Substitutions in a nanobody designed against FliW

The target was the flagellar biosynthesis protein FliW from an unclassified Helicobacter.

Target sequence: MIFEIVSPILGFEDIKVLELKKIDDFFVNITTNNGLSWTLVNPFVLRKYSFDIPLYAQILLDMQKDSSIEVYCMVVLQNPLEDSKVNFLAPLIFNMYNKKAIQVVFSSLDYPEFAKFQPLKEFVK

Starting nanobody, numbered sequentially rather than by an antibody scheme: QVQLAESGGGLVQPGGSLRLSCSASGGTSSILLMGWYRQAPGKQRELVASITTDPNGITNYADSVKGRFTISRDNVEKRVYLEMNNLKPEDTAVYYCNAKTLFSEYWGQGTQVTVSS

In silico complex, binder last:
Amino acid sequence: MIFEIVSPILGFEDIKVLELKKIDDFFVNITTNNGLSWTLVNPFVLRKYSFDIPLYAQILLDMQKDSSIEVYCMVVLQNPLEDSKVNFLAPLIFNMYNKKAIQVVFSSLDYPEFAKFQPLKEFVK
Amino acid sequence: QVQLAESGGGLVQPGGSLRLSCSASGGTSSILLMGWYRQAPGKQRELVASITTDPNGITNYADSVKGRFTISRDNVEKRVYLEMNNLKPEDTAVYYCNAKTLFSEYWGQGTQVTVSS
């Protein structure tokens, strides 16, 4: 599925379009047309995870009352791989109806539990 | 299933250079780390170099190859490369491509590198 990016992804401001591919129940992959790729994880299967979507993001996503929304967090890869972590402060939000997507970056002051990068190995057996 | 295919091995004189290539096929979207291991006769397989598959491309090298070998990947193609410079007789080994997901590890069939006068 191809999504329009309606606000810049942190560190990759030139990216306007993503392809989202589901890998399994936990992980998805996003790819740009110039070959950049990230692994994302469904945060709701990993931990208690809830936030208020900021008004600016709701407007840019063109959210409606019955919008279908999917949320994924970036896996921050490390080498060795077992040290990889999940960034819960900066979820990507996908409007599955209109194919718009945005990254929202939360303050650790507003969501202190999200500031703890947890090793990915704690969620994978 | 991920499948890995190596190429670029061969016979080279000391001080020479080779470039290994590894291409991945199958369920490659789940691959998080790719790299090269080597095994000389009578020795255990050892890490040579590895690189993460995200845009940061975090590398790791064995001390014995630092400054001589460079791992890289193609952003568009599902390939990883090992540029080997200033080759020494002790670099003689079978070189195996390796790919890791969270749950699985995959190996290529290996390509022989021989450094000899």
């Amino acid at each position: 599925m191809i999504f329009e990016i309606v606000s810049p992804i942190l560190g990759f401001e030139d990216i306007k379009v993503l392809e989202l591919k589901k890998i399994d129940d936990f992980f998805v992959n996003i790819t740009t047309n110039n070959g950049l790729s990230w692994t994302l994880v469904n945060p709701f299967v990993l931990r208690k995870y809830s936030f208020d979507i900021p008004l600016y993001a709701q407007i840019l996503l063109d959210m409606q009352k019955d919008s279908s929304i999917e949320v994924y967090c970036m896996v921050v890869l490390q080498n060795p791989l077992e040290d990889s972590k999940v960034n819960f402060l900066a979820p990507l939000i996908f409007n599955m109806y209109n194919k718009k997507a945005i990254q929202v970056v939360f303050s650790s002051l507003d969501y202190p539990e999200f500031a703890k990068f947890q090793p990915l190995k704690e969620f994978v057996k | 299933q991920v499948q890995l295919a190596e190429s670029g091995g061969g016979l080279v004189q000391p001080g020479g250079s080779l470039r290994l290539s590894c291409s991945a096929s199958g369920g490659t979207s789940s691959i998080l780390l790719m790299g090269w291991y080597r095994q000389a006769p009578g020795k255990q397989r050892e890490l040579v170099a590895s690189i993460t598959t995200d845009p940061n491309g975090i590398t790791n090298y064995a001390d014995s190859v630092k400054g001589r070998f460079t791992i890289s990947r193609d952003n568009v193609e599902k390939r990883v490369y090992l540029e080997m410079n200033n080759l020494k007789p002790e670099d003689t080994a079978v070189y195996y491509c390796n790919a890791k997901t969270l749950f699985s590890e995959y190996w290529g069939q290996g390509t022989q590198v021989t450094v000899s006068s």

All structures and outcomes described here were computed, and none was measured in an experiment.

The first mutant carried Pro55Leu in the nanobody's CDR2 loop, where the proline had rested against Phe12, Leu36 and Trp38 of FliW. It came out far behind the starting design in the prediction. The nanobody could no longer be placed reliably on the target. Since leucine is also nonpolar, the likely loss was proline's compact shape or the restraint its ring puts on the backbone.

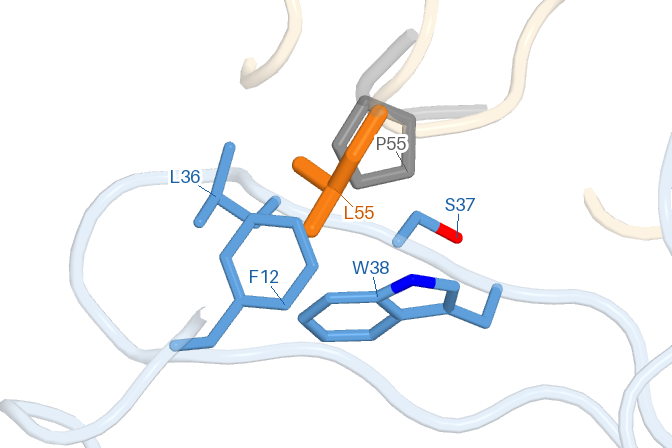
Pro55Leu, laid onto the earlier design's pose, with the old side chain in gray, the new one in orange and FliW's Phe12, Leu36, Ser37 and Trp38 in blue. Each close-up shows one of several predicted models, with close polar atoms joined by dashes; the discussion ignores those that don't recur across predictions.

Ile58Asp replaced a CDR2 residue that lay against the target's Gln78 and Asn79 and hydrogen-bonded to Asn79 through its backbone. Computed binding went down. The aspartate kept that bond and added one to the backbone of Asn79, but lost touch with Gln78. Nearby nanobody residues also gained contacts, so these additions apparently did not repay the cost of exchanging a nonpolar side chain for a charge that prefers water.

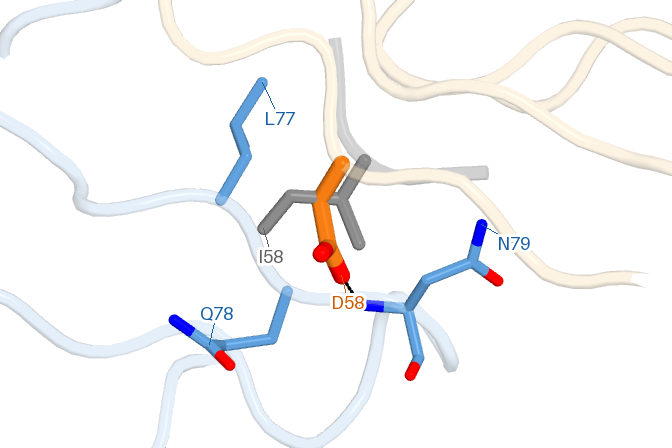
Ile58Asp beside Leu77, Gln78 and Asn79 of the target.

Ser29Leu + Pro55Trp + Thr101Gln altered all three binding loops. In CDR1, Ser29 had touched FliW's Ile23 and Asn29; Pro55 had met its Phe12, Leu36 and Trp38; and in CDR3, Thr101 had grazed its Leu81. This mutant underperformed the starting design in silico. Leu29 reached the target's Lys21 and Asn29, Gln101 stayed marginal, and Trp55 retained only Phe12. A poor fit for the bulky tryptophan was plausible, although no substitution could be blamed individually.

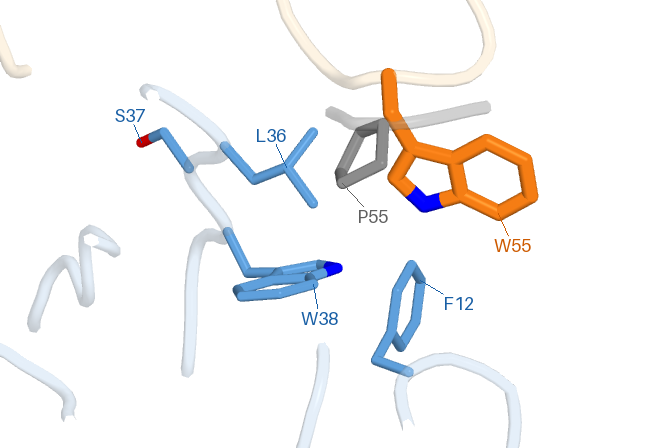
Pro55Trp with the target's Phe12, Leu36, Ser37 and Trp38.

Pro55Tyr placed a different aromatic ring where the proline met FliW's Phe12, Leu36 and Trp38. The result was a predicted loss. Tyrosine kept all those partners and added a hydrogen bond between its backbone and that of the target's Ser37, so the contacts did not explain the outcome. The loop may have depended on proline's stiffness.

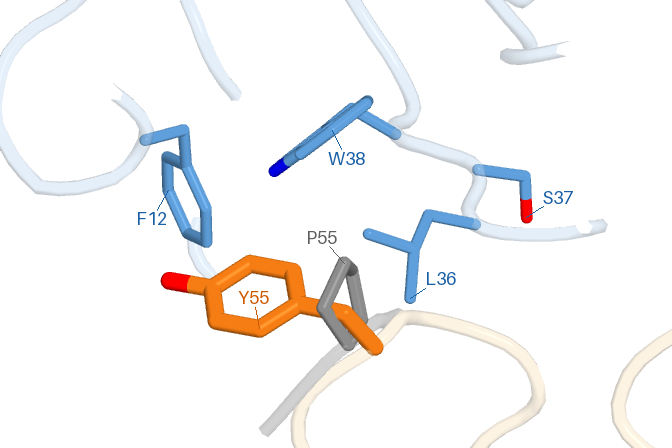
Pro55Tyr next to FliW residues Phe12, Leu36, Ser37 and Trp38.

Asp54Glu lengthened a CDR2 side chain that had leaned on the target's Leu77. It was predicted to weaken binding greatly, and no dependable arrangement of the complex emerged. Glutamate has the same charge as aspartate with one more methylene group, which suggested that geometry mattered here and charge alone was not enough.

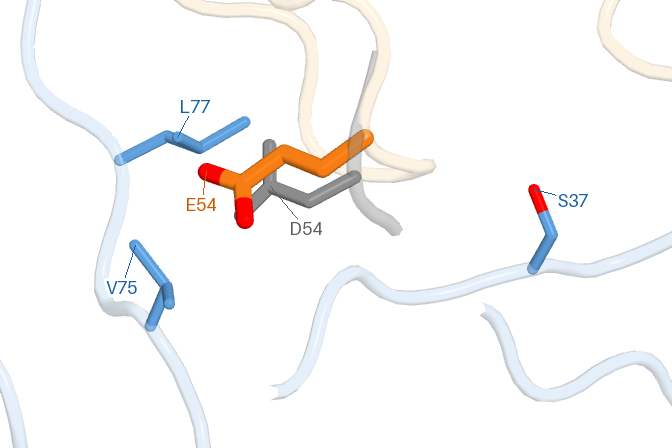
Asp54Glu near Ser37, Val75 and Leu77 of FliW.

Ser29Leu + Ser30Gly + Phe103Leu combined changes in CDR1 and CDR3. Both serines had touched the target's Ile23, Ser29 had also met its Asn29, and Phe103 had rested on its Val124. The mutant came out ahead in the prediction and became the best design so far, with all three substitutions carried forward. Leu29 spanned FliW's Lys21, Ile23 and Asn29, while Gly30 only brushed Ile23 and Leu103 had no lasting partner. Leucine at position 29 may have helped by covering Ile23 and the hydrocarbon stem of Lys21, but its effect was not isolated.

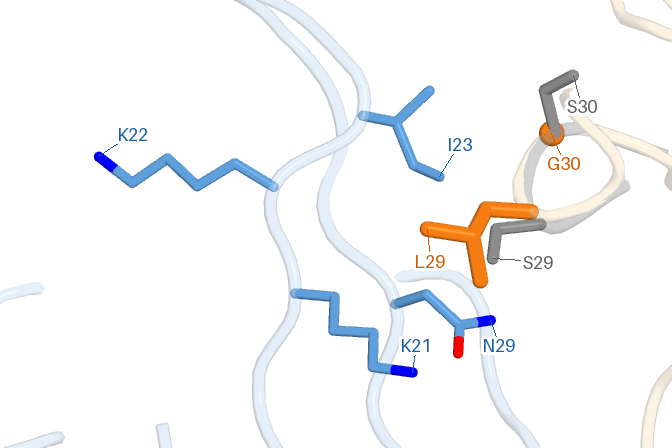
Ser29Leu + Ser30Gly with the target's Lys21, Lys22, Ile23 and Asn29.

On this new background, Leu33Asp changed a CDR1 residue that had sat against FliW's Leu81. Computed binding fell sharply, and the nanobody's position on the target became uncertain. A carboxylate is costly to strip of water, and a neighboring leucine offers it no polar partner, which probably accounted for the loss.

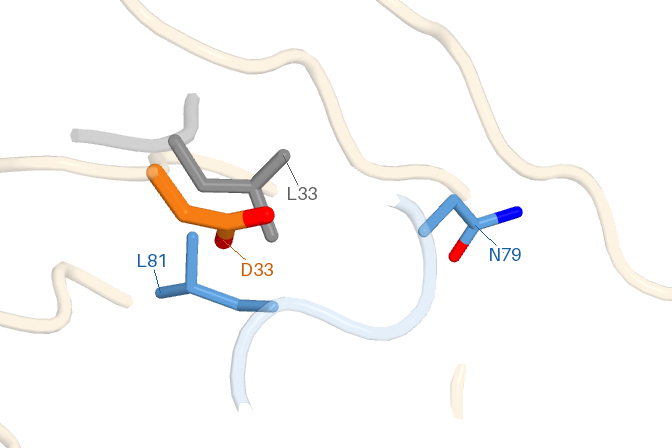
Leu33Asp alongside Asn79 and Leu81 of the target.

Leu102Gly removed a CDR3 side chain that had contacted the target's Phe27 and Leu120. The mutant underperformed the best design so far in silico. Glycine made only glancing contact with FliW's Phe27 and Val124. Elsewhere, the nanobody gained contacts with the target's Asn79, while its Pro55 lost the target's Phe12. The likely costs were an uncovered hydrophobic patch and a floppier loop.

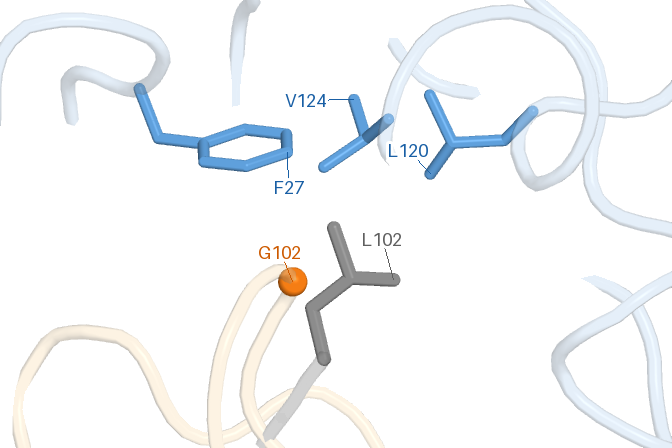
Leu102Gly with FliW's Phe27, Leu120 and Val124.

Asp54Ser put a small, neutral residue where the aspartate adjoined the target's Leu77. This brought a predicted loss. Serine still touched Leu77, leaving no explanation in the contacts. Taken with the glutamate result, it hinted that aspartate's particular length and charge helped to shape CDR2.

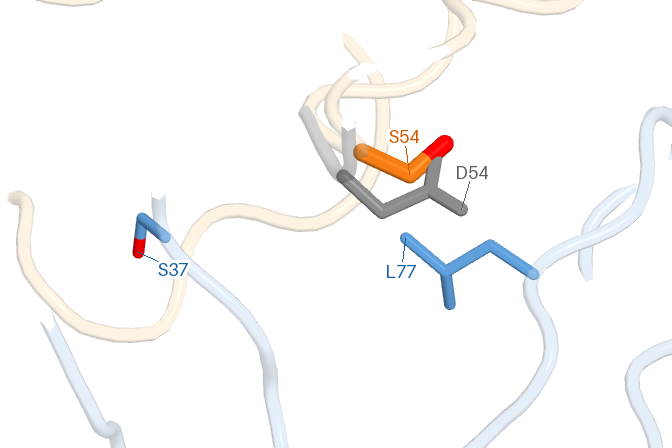
Asp54Ser beside the target's Ser37 and Leu77.

Pro55Arg replaced the proline that, in the best design so far, lay against FliW's Phe12, Leu36, Ser37 and Trp38. The predicted loss was large. Arginine held on to Phe12 and Leu36 but gave up Ser37 and Trp38. A long, flexible, charged side chain was presumably a poor match for this mostly nonpolar surface.

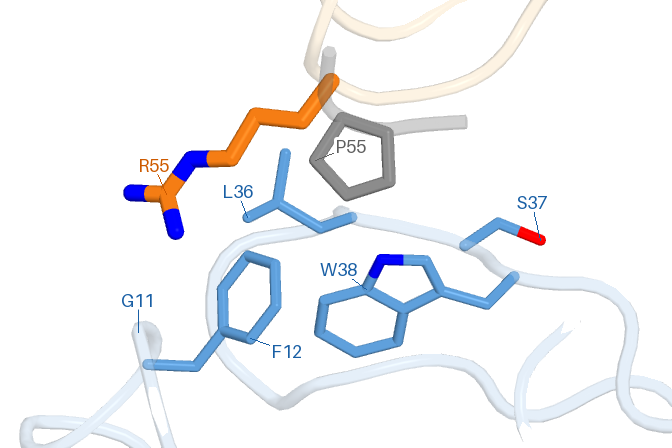
Pro55Arg near Gly11, Phe12, Leu36, Ser37 and Trp38 of FliW.

Pro55Ile offered a branched hydrocarbon to the proline's same partners, the target's Phe12, Leu36, Ser37 and Trp38. It came out behind in the prediction. Only the contact with Leu36 survived. As with leucine, being hydrophobic seemed insufficient to reproduce the fit of the ring.

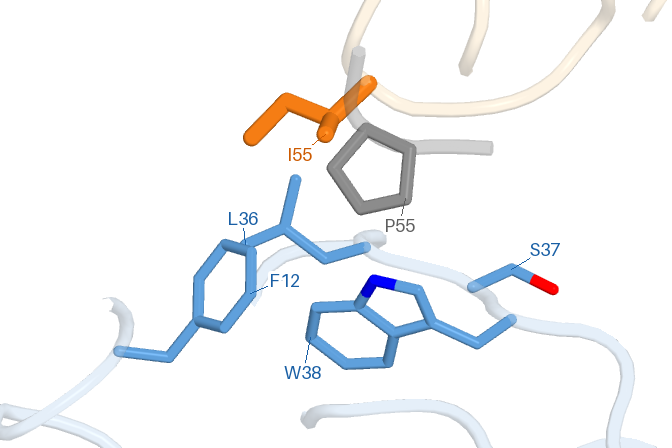
Pro55Ile with target residues Phe12, Leu36, Ser37 and Trp38.

In Gly30Lys + Thr52Ile + Asp54Pro, the outgoing glycine had skimmed FliW's Ile23, and both CDR2 residues had rested on its Leu77. Computed binding was about unchanged, and the substitutions were not kept. The nanobody, however, adopted a different pose. Lys30 lay against the target's Val124 and Lys125, with a hydrogen bond between its backbone and that of Val124. Ile52 met the target's Phe44 and Val45, and Pro54 had no consistent contact. Because the interface had moved, the tie said little about whether the original pose tolerated these substitutions.

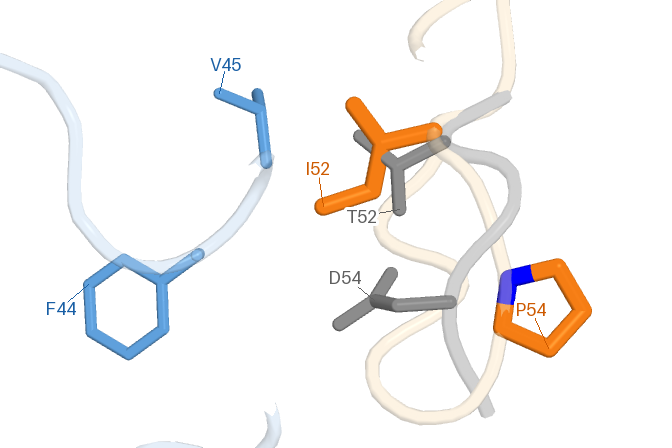
Thr52Ile + Asp54Pro with FliW's Phe44 and Val45, the old nanobody laid onto the new pose.

Gly30Ser restored the starting residue where glycine lightly touched the target's Ile23. The mutant came out about level in the prediction, and glycine stayed. Serine's contact with Ile23 was similarly faint, suggesting that the choice between these small residues mattered little.

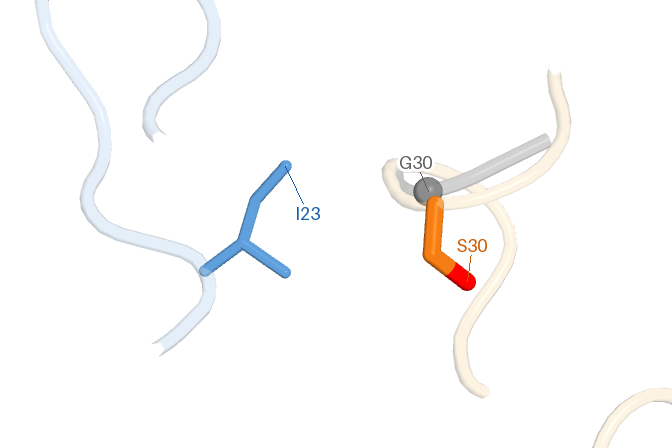
Gly30Ser next to Ile23 of the target.

Gly30Ser + Leu33Glu + Thr53Leu joined that reversion to two other substitutions. Gly30 had been at the edge of FliW's Ile23, Leu33 had lain against its Leu81, and Thr53 in CDR2 had grazed its Ser37 and Leu77. The combination was predicted to weaken binding severely. Each new residue kept its predecessor's contacts, but the nanobody's Ser50 and Ile58 lost their hydrogen bonds to the target's Asn79, and Ile58 no longer rested against it. Given the Leu33Asp result, an acid beside Leu81 was the leading suspect, though Thr53Leu could have contributed.

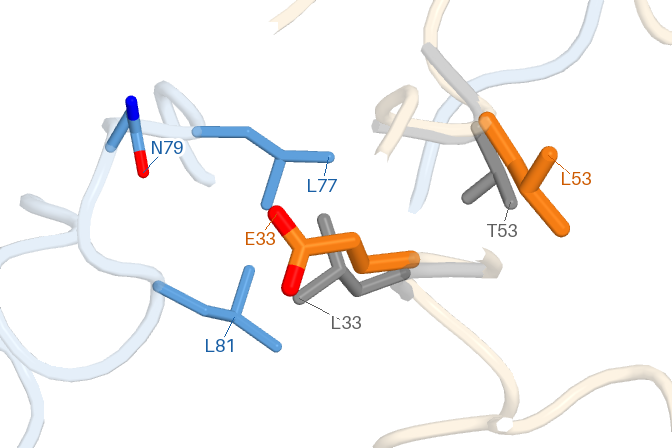
Leu33Glu + Thr53Leu with the target's Leu77, Asn79 and Leu81.

Pro55Ser introduced a small polar side chain where proline contacted FliW's Phe12, Leu36, Ser37 and Trp38. Computed binding went down. Serine retained just a slight touch on Phe12, and a new backbone hydrogen bond from the nanobody's Ser50 to the target's Asn79 did not make up the difference. Serine probably supplied neither the nonpolar surface nor the rigidity of proline.

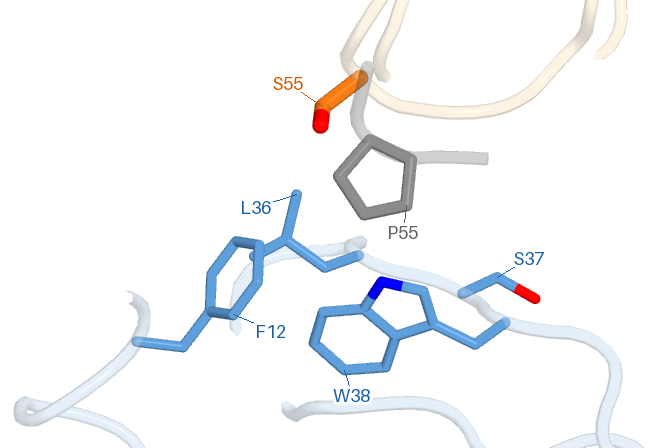
Pro55Ser beside Phe12, Leu36, Ser37 and Trp38 of FliW.

Leu102Trp enlarged the CDR3 residue that touched the target's Phe27 and Leu120. It outperformed the best design so far in silico and was carried forward. Tryptophan kept both partners, extended to FliW's Leu81, Glu82, Lys121 and Val124, and hydrogen-bonded to the backbone of Val124. Its broad ring appeared to fill space that leucine had only partly occupied, consistent with the predicted loss for glycine.

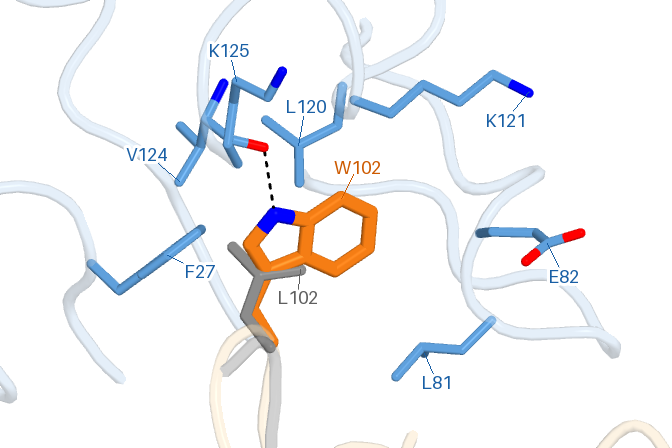
Leu102Trp among the target's Phe27, Leu81, Glu82, Leu120, Lys121 and Val124.

With Trp102 in place, Leu103Phe returned the adjacent CDR3 position to its starting residue. The leucine had made only a fleeting approach to FliW's Lys125. The result was a predicted gain, and the substitution was kept. Phenylalanine settled against the target's Phe26, Phe27 and Val124, whereas in the starting design it had reached only Val124. The neighboring tryptophan may have positioned it to join this aromatic cluster.

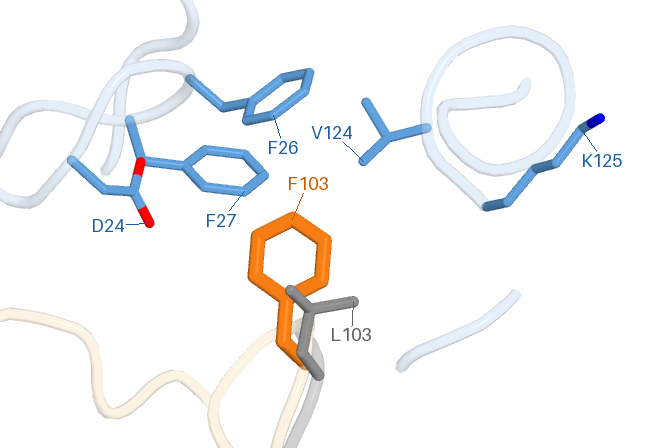
Leu103Phe with FliW's Asp24, Phe26, Phe27, Val124 and Lys125.

That mutant was the best design overall. It differed from the start by Ser29Leu + Ser30Gly + Leu102Trp and came out far ahead of it in the prediction, with a confidently modelled interface.

Final sequence: QVQLAESGGGLVQPGGSLRLSCSASGGTLGILLMGWYRQAPGKQRELVASITTDPNGITNYADSVKGRFTISRDNVEKRVYLEMNNLKPEDTAVYYCNAKTWFSEYWGQGTQVTVSS

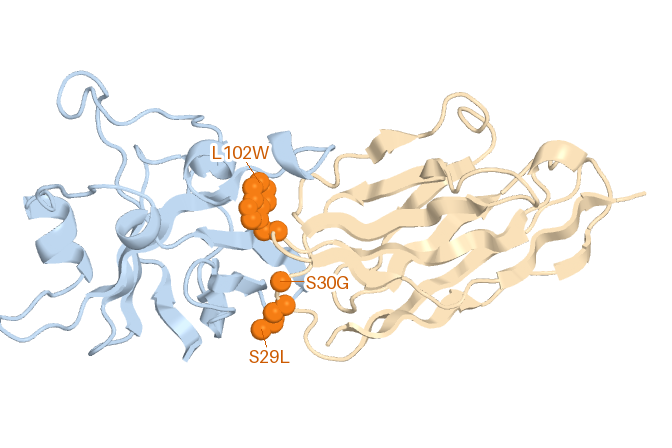
The whole final complex, with FliW in pale blue, the nanobody in pale orange and the side chains that differ from the start as orange spheres.

Against FliW, the predictions favored large aromatic residues in CDR3. Trp102 covered the target's Phe27 and the helical residues Leu81, Glu82, Leu120 and Lys121, along with Val124, although its hydrogen bond did not persist in the final model. Beside it, Phe103 was preferred to leucine and met the target's Phe26, Phe27 and Val124. In CDR1, the favored design used nonpolar side chains. Leu29 lay across FliW's Lys21, Ile23 and Asn29, though it was never tested alone, and the unvaried Leu32 met its Thr39, Leu77 and Leu81. Leu33 was preferred to an acid despite not being among the final model's main contacts, while position 30 accepted glycine or serine.

In CDR2, the predictions favored the starting residues: a rigid Pro55 against the target's Leu36 and Trp38, Asp54 beside its Leu77, and a nonpolar Ile58 at its Asn79. The nanobody's Thr52 also rested on Leu77, and Ser50 and the Ile58 backbone hydrogen-bonded to Asn79. The predictions argued against replacing Pro55, exchanging Asp54 for glutamate or serine, putting a negative charge at nanobody position 33 or 58, and removing the side chain at position 102.